# Variants of a minibinder against a bacterial polymerase beta nucleotidyltransferase domain-containing protein

The target is a bacterial polymerase beta nucleotidyltransferase domain-containing protein.

Target sequence: MTIDPVLKNEVKKIVFKYIDPKGVKVFIFGSRASGKNRKFSDIDLGIQSQDEIPVTTKMDLEEGFDQSDIPYKVDIVDFSKVADNFRKAAMQNVIYLN

Starting binder: SEEERERRRRAIIRRALRRIIKATIIAKLKRLNRLKARDEDPEEQAVLEAELAFLAALWRLVGEAYPD

Here is the predicted structure of the unmutated complex.
Amino acid sequence: MTIDPVLKNEVKKIVFKYIDPKGVKVFIFGSRASGKNRKFSDIDLGIQSQDEIPVTTKMDLEEGFDQSDIPYKVDIVDFSKVADNFRKAAMQNVIYLN
Amino acid sequence: SEEERERRRRAIIRRALRRIIKATIIAKLKRLNRLKARDEDPEEQAVLEAELAFLAALWRLVGEAYPD
């Protein structure tokens, strides 16, 4: 396990307050998924849905993380909008939240 | 400490400004979606889209101006 289970559960709790998990995959990627993170590294959060995520949903998530006890910045990336090469590289090591 | 007080002040301002920005975006999206569904008033649609782009940029700017 490359991520603290308490931290993982806190991220999961906030995400699914604003996102219906049906039809959407939400995952952690980047250094925290690969285990190469620094102690205080940002959390890279990927969201993959059929359609682009509404701007208000992304804002709700940002507010939720801002008001939480999570001490790291959470960078939210809509994978419906990323380049194929980025998606392929990022998806090599992910931790699914659903 | 003075650092803690300053962080607290920035968070208060950031959250208050972002609350107003989000409420404004929600209202304008609702209006825009109604106009699009009825295929009405393309000039107002264009103004709303420009206003929404500005408000999204302002949301980013507020986070930068009042960081953690």

All structures and outcomes here come from computation, not laboratory measurement.

## Glutamate in place of Ile25

The binder's Ile25, on its first helix, rests against the target's Met59. With glutamate there, the variant scores far below the starting design, and its position on the target becomes uncertain. A charged carboxylate is probably a poor partner for nonpolar methionine.

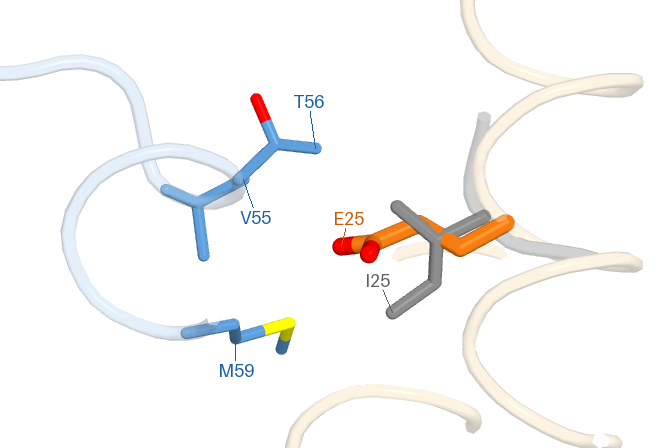
Glutamate (orange) in place of Ile25 (gray), laid onto the earlier pose, with target Val55, Thr56 and Met59 in blue. Here and below, any dashes link polar atoms that lie close in one sampled model; the text follows the consensus of the predictions, so the two can differ.

## Phenylalanine in place of Trp59

On the binder's second helix, Trp59 lies against target Met59 and Glu63 and hydrogen-bonds to Glu62. Phenylalanine scores far below the start and yields no reliable complex. It is still aromatic, so the missing ingredient may be tryptophan's larger surface, its ring NH, or both.

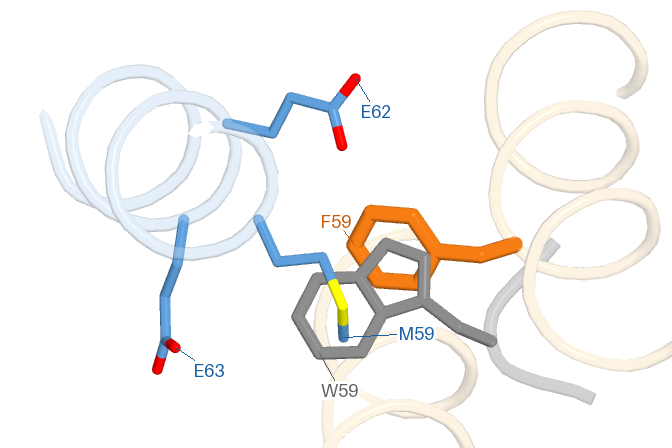
Phenylalanine in place of Trp59, beside target Met59, Glu62 and Glu63.

## Serine in place of Lys22

Lys22, on the binder's first helix, forms salt bridges with target Asp60 and Glu63. The serine variant scores below the start and cannot be placed with confidence. Short and neutral, serine presumably forfeits both bridges.

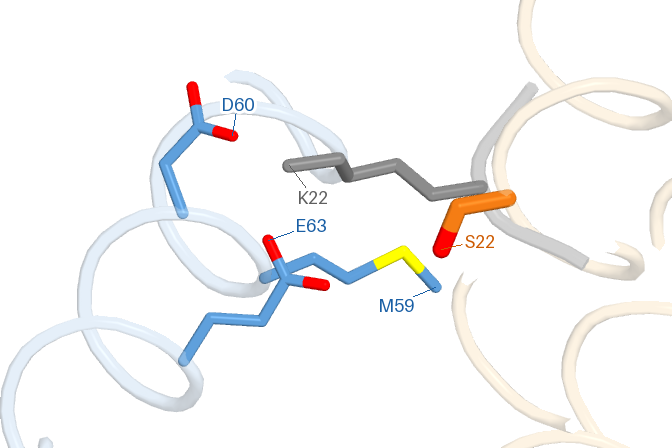
Serine in place of Lys22, laid onto the earlier pose near target Met59, Asp60 and Glu63.

## Isoleucine in place of Arg19

The binder's Arg19, also on the first helix, only grazes target Glu63. Isoleucine here scores below the start, with no dependable binding geometry. So faint a contact hardly explains the loss, though positive charge near this acidic surface may help from a distance.

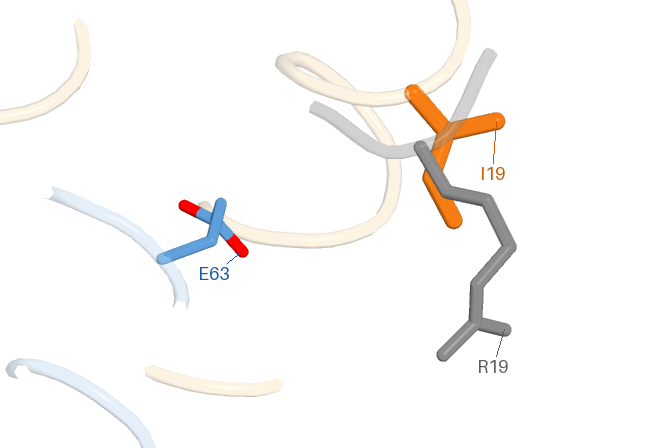
Isoleucine in place of Arg19, near target Glu63.

## Glutamine in place of Asp68

Asp68, in the loop that ends the binder, sits close to another negative charge, the target's Asp66. Glutamine scores far above the start, and this variant becomes the working design. The new side chain only brushes target Asp66 and Lys73, so the gain most likely comes from removing repulsion.

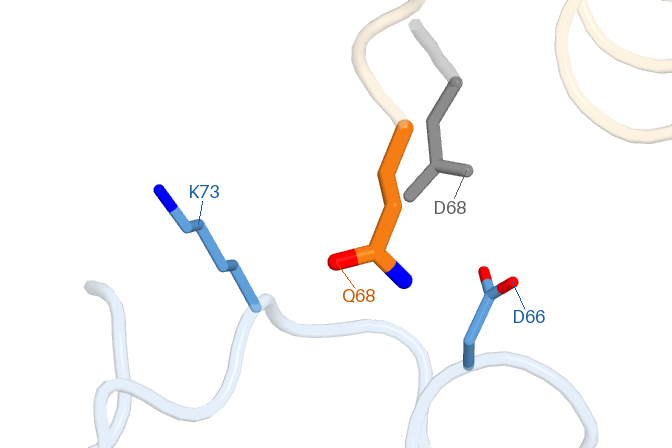
Glutamine in place of Asp68, with target Asp66 and Lys73.

## Glycine in place of Asp39, aspartate in place of Arg60 and leucine in place of Gln68

The binder's Asp39 lies in a loop with no lasting target contact. Its Arg60, on the second helix, pairs with target Glu62 but sits near the positive Lys58, while its Gln68 skims target Asp66 and Lys73. Together the mutations score above the working design, and all three are carried forward.

Leu68 settles against target Tyr72 and Lys73, Gly39 stays out of contact, and the binder's Asp60 faces a like charge in target Glu62. Elsewhere, binder Arg18 gains a salt bridge to Glu62, and binder Lys22 loses its packing against Met59 and Glu63. Leucine's nonpolar contact is a plausible contributor, but this variant cannot separate the three effects.

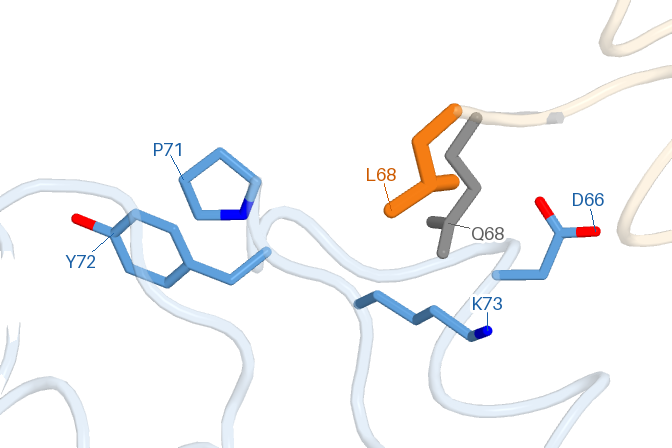
Leucine in place of Gln68, among target Asp66, Pro71, Tyr72 and Lys73.

## Arginine in place of Lys22

The binder's Lys22 still bridges target Asp60 and Glu63. Arginine keeps the charge, yet scores far below the working design. It retains only the Asp60 bridge, and binder Arg15 loses its hydrogen bond, salt bridge and packing with target Asp66, which binder Arg18 and Leu68 now contact. The bulkier guanidinium group seems to unsettle the wider network of charge pairs.

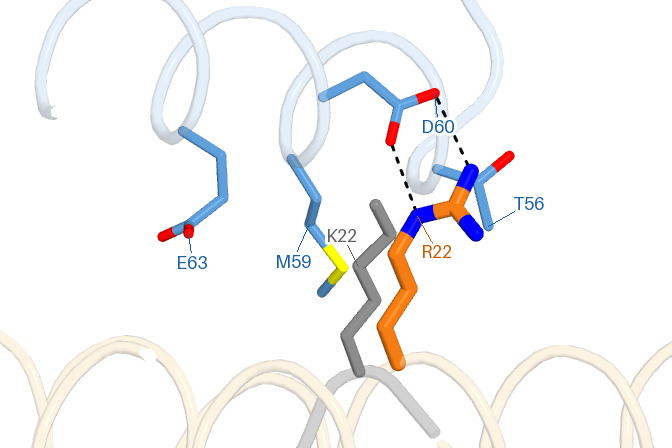
Arginine in place of Lys22, with target Thr56, Met59, Asp60 and Glu63.

## Isoleucine in place of Arg14, leucine in place of Arg18 and glutamine in place of Leu29

Along the binder's first helix, Arg14 pairs with target Asp66, Arg18 pairs with Glu62, and Leu29 lightly meets Val55 and Thr56. This combination scores far below the working design, and no trustworthy complex emerges. Losing the salt bridges is the likeliest cause, although no single mutation can be blamed.

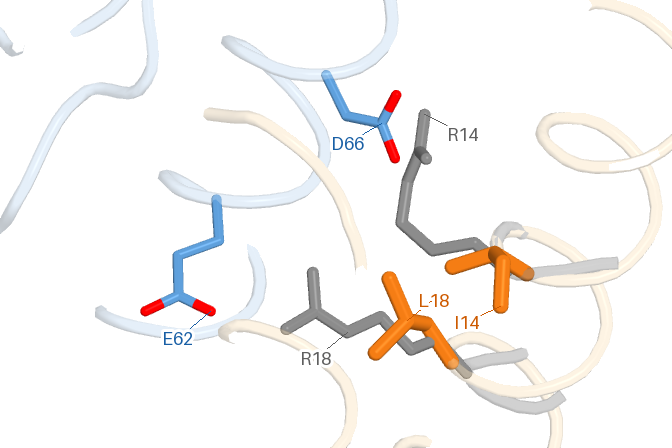
Isoleucine in place of Arg14 and leucine in place of Arg18, laid onto the earlier pose by target Glu62 and Asp66.

## Histidine in place of Leu68

The binder's terminal Leu68 leans on target Tyr72 and Lys73. With histidine, the variant scores below the working design. The ring contacts target Asp66 and Lys73 but leaves Tyr72, while binder Lys22 regains packing against Glu63. A more polar side chain appears less suited to the tyrosine's ring.

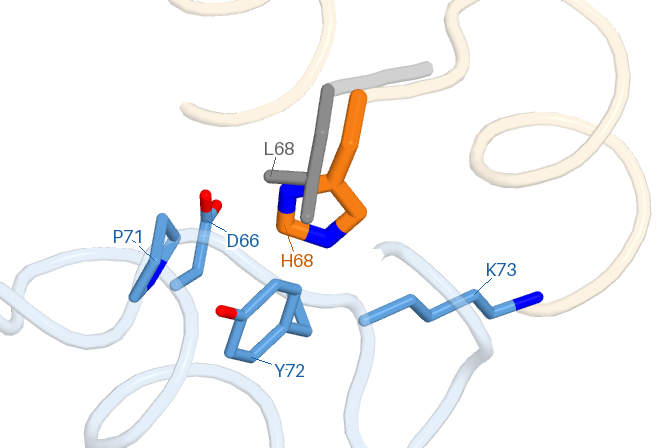
Histidine in place of Leu68, near target Asp66, Pro71, Tyr72 and Lys73.

## Asparagine in place of Leu68

This mutation replaces the same leucine, beside target Tyr72 and Lys73, with an amide of similar size. It scores below the working design. Asn68 makes only glancing contact with target Asp66, and binder Lys22 picks up packing against Met59. As with histidine, lost nonpolar contact with the target's loop is the probable cost.

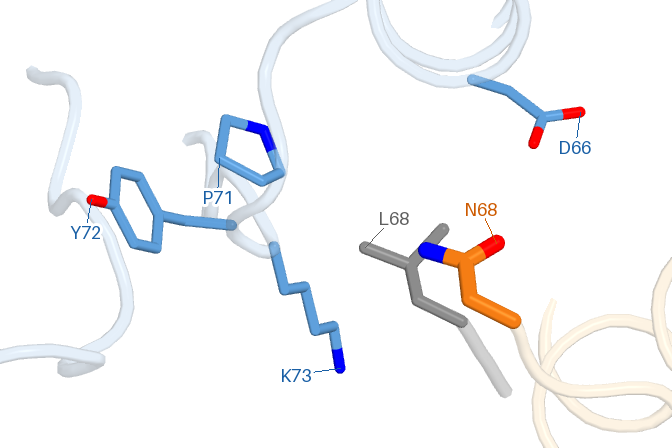
Asparagine in place of Leu68, near target Asp66, Pro71, Tyr72 and Lys73.

## Tyrosine in place of Ile25

Ile25 on the binder's first helix touches target Met59. Tyrosine scores above the working design and is kept. Its ring maintains the Met59 contact and extends over target Val55 and Thr56. In addition, binder Lys22 now lies against Met59, and binder Asp60 forms a salt bridge with target Lys58. A broad, uncharged side chain likely suits this patch because it covers more of the helix without burying a charge, as glutamate would.

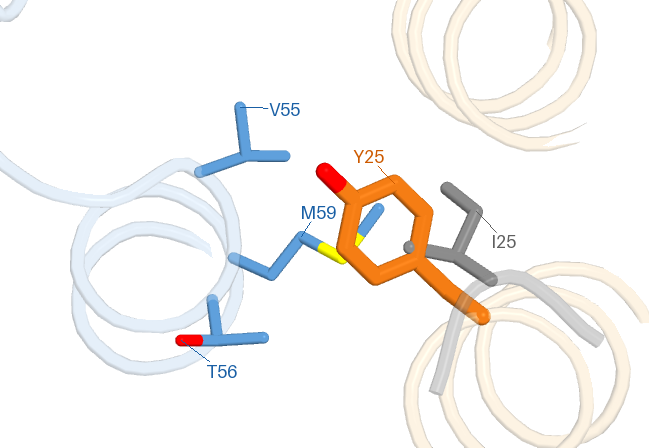
Tyrosine in place of Ile25, with target Val55, Thr56 and Met59.

## Methionine in place of Trp59

In the working design, binder Trp59 contacts target Met59 and donates a hydrogen bond to Glu62. The methionine variant scores far below that design and has no well-defined placement. Like phenylalanine, methionine is smaller and lacks a side-chain donor, suggesting that hydrophobicity alone is insufficient here.

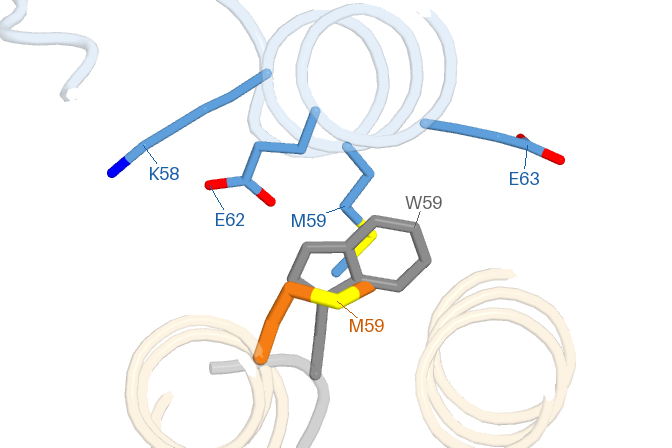
Methionine in place of Trp59, beside target Lys58, Met59, Glu62 and Glu63.

## Leucine in place of Pro42

Pro42, in the binder's second helix, has no persistent contact with the target. Leucine scores about level with the working design and is not adopted. It also stays clear of the target, which probably explains the indifference.

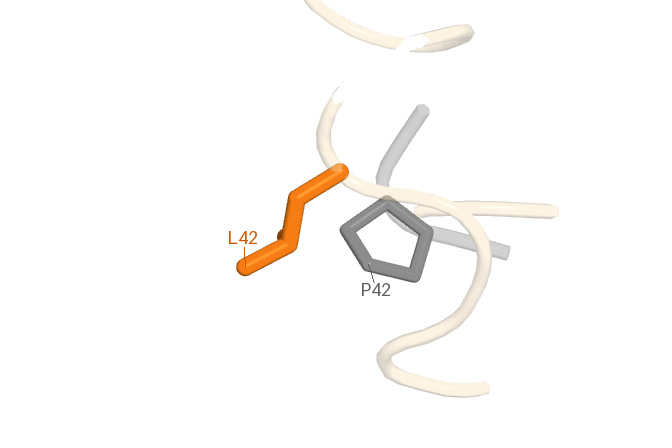
Leucine in place of Pro42, with no target residue near enough to draw.

## Leucine in place of Thr24

The binder's Thr24 neighbours Tyr25 but does not steadily engage the target. The leucine variant scores about the same as the working design, so threonine stays. Leucine finds no partner either, and added hydrophobic surface presumably offers little unless it meets the target.

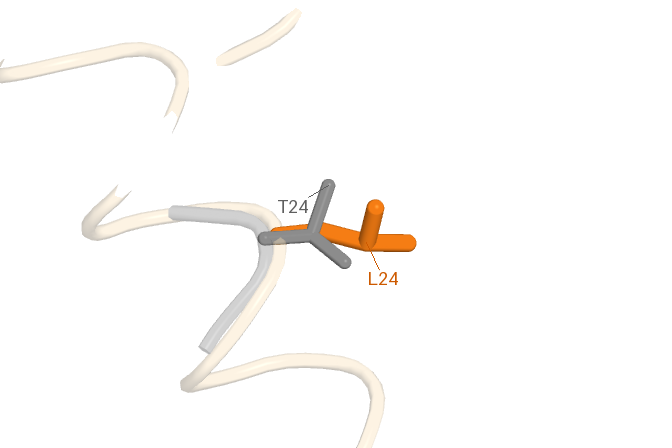
Leucine in place of Thr24, with no target residue in drawing range.

## Tyrosine in place of Leu29

Farther along the binder's first helix, Leu29 just reaches target Thr56. Tyrosine scores roughly even with the working design, and leucine remains. The ring makes no consistent target contact, suggesting that this position is peripheral.

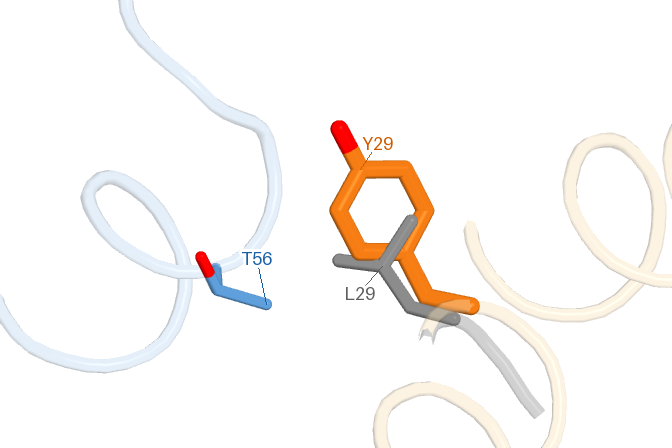
Tyrosine in place of Leu29, near target Thr56.

## Phenylalanine in place of Leu68

The binder's Leu68 now rests on target Tyr72. Phenylalanine scores on a par with the working design and is not carried forward. It spreads across target Pro71, Tyr72 and Lys73, but the wider contact brings no evident benefit. Either nonpolar side chain seems adequate.

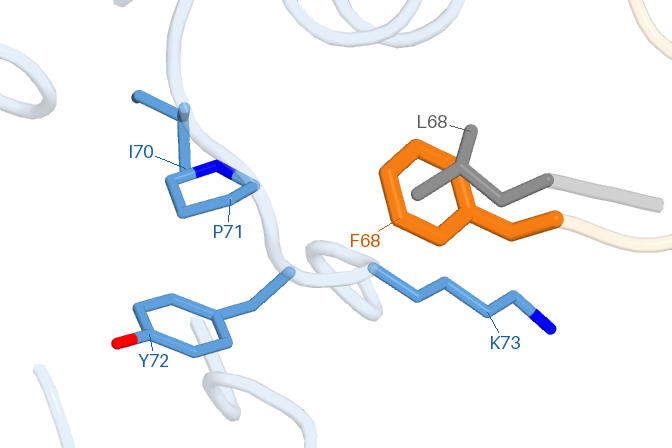
Phenylalanine in place of Leu68, with target Ile70, Pro71, Tyr72 and Lys73.

## The final design and what the target wants

The best design overall has tyrosine in place of Ile25, glycine in place of Asp39, aspartate in place of Arg60 and leucine in place of Asp68. It scores far above the start, and its interface is predicted with confidence.

Final binder: SEEERERRRRAIIRRALRRIIKATYIAKLKRLNRLKARGEDPEEQAVLEAELAFLAALWDLVGEAYPL

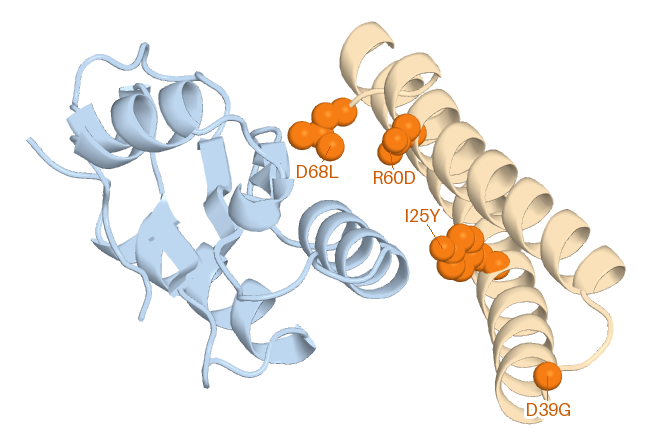
The final complex, with the target pale blue, the binder pale orange and side chains that differ from the start as orange spheres.

The predictions favor positive side chains facing the target's acidic helix: binder Arg14 and Arg15 at Asp66, Arg18 at Glu62, and Lys22 at Asp60 and Glu63. Lysine is preferred over both serine and arginine at position 22, and Arg19 is worth keeping despite its slight contact.

Around target Met59, they favor large rings on the binder: tyrosine at 25, which also reaches Val55 and Thr56, and tryptophan at 59, which adds a hydrogen bond to Glu62. Binder position 68 does best with leucine or phenylalanine against target Tyr72. The individual value of the binder's Gly39 and Asp60 is unresolved, and the single mutations at 24, 29 and 42 make little difference.

For predicted binding, avoid acidic residues at binder positions 25 and 68, polar replacements for Leu68, smaller hydrophobic substitutes for Trp59, and stripping positive charge from the first helix's contact face.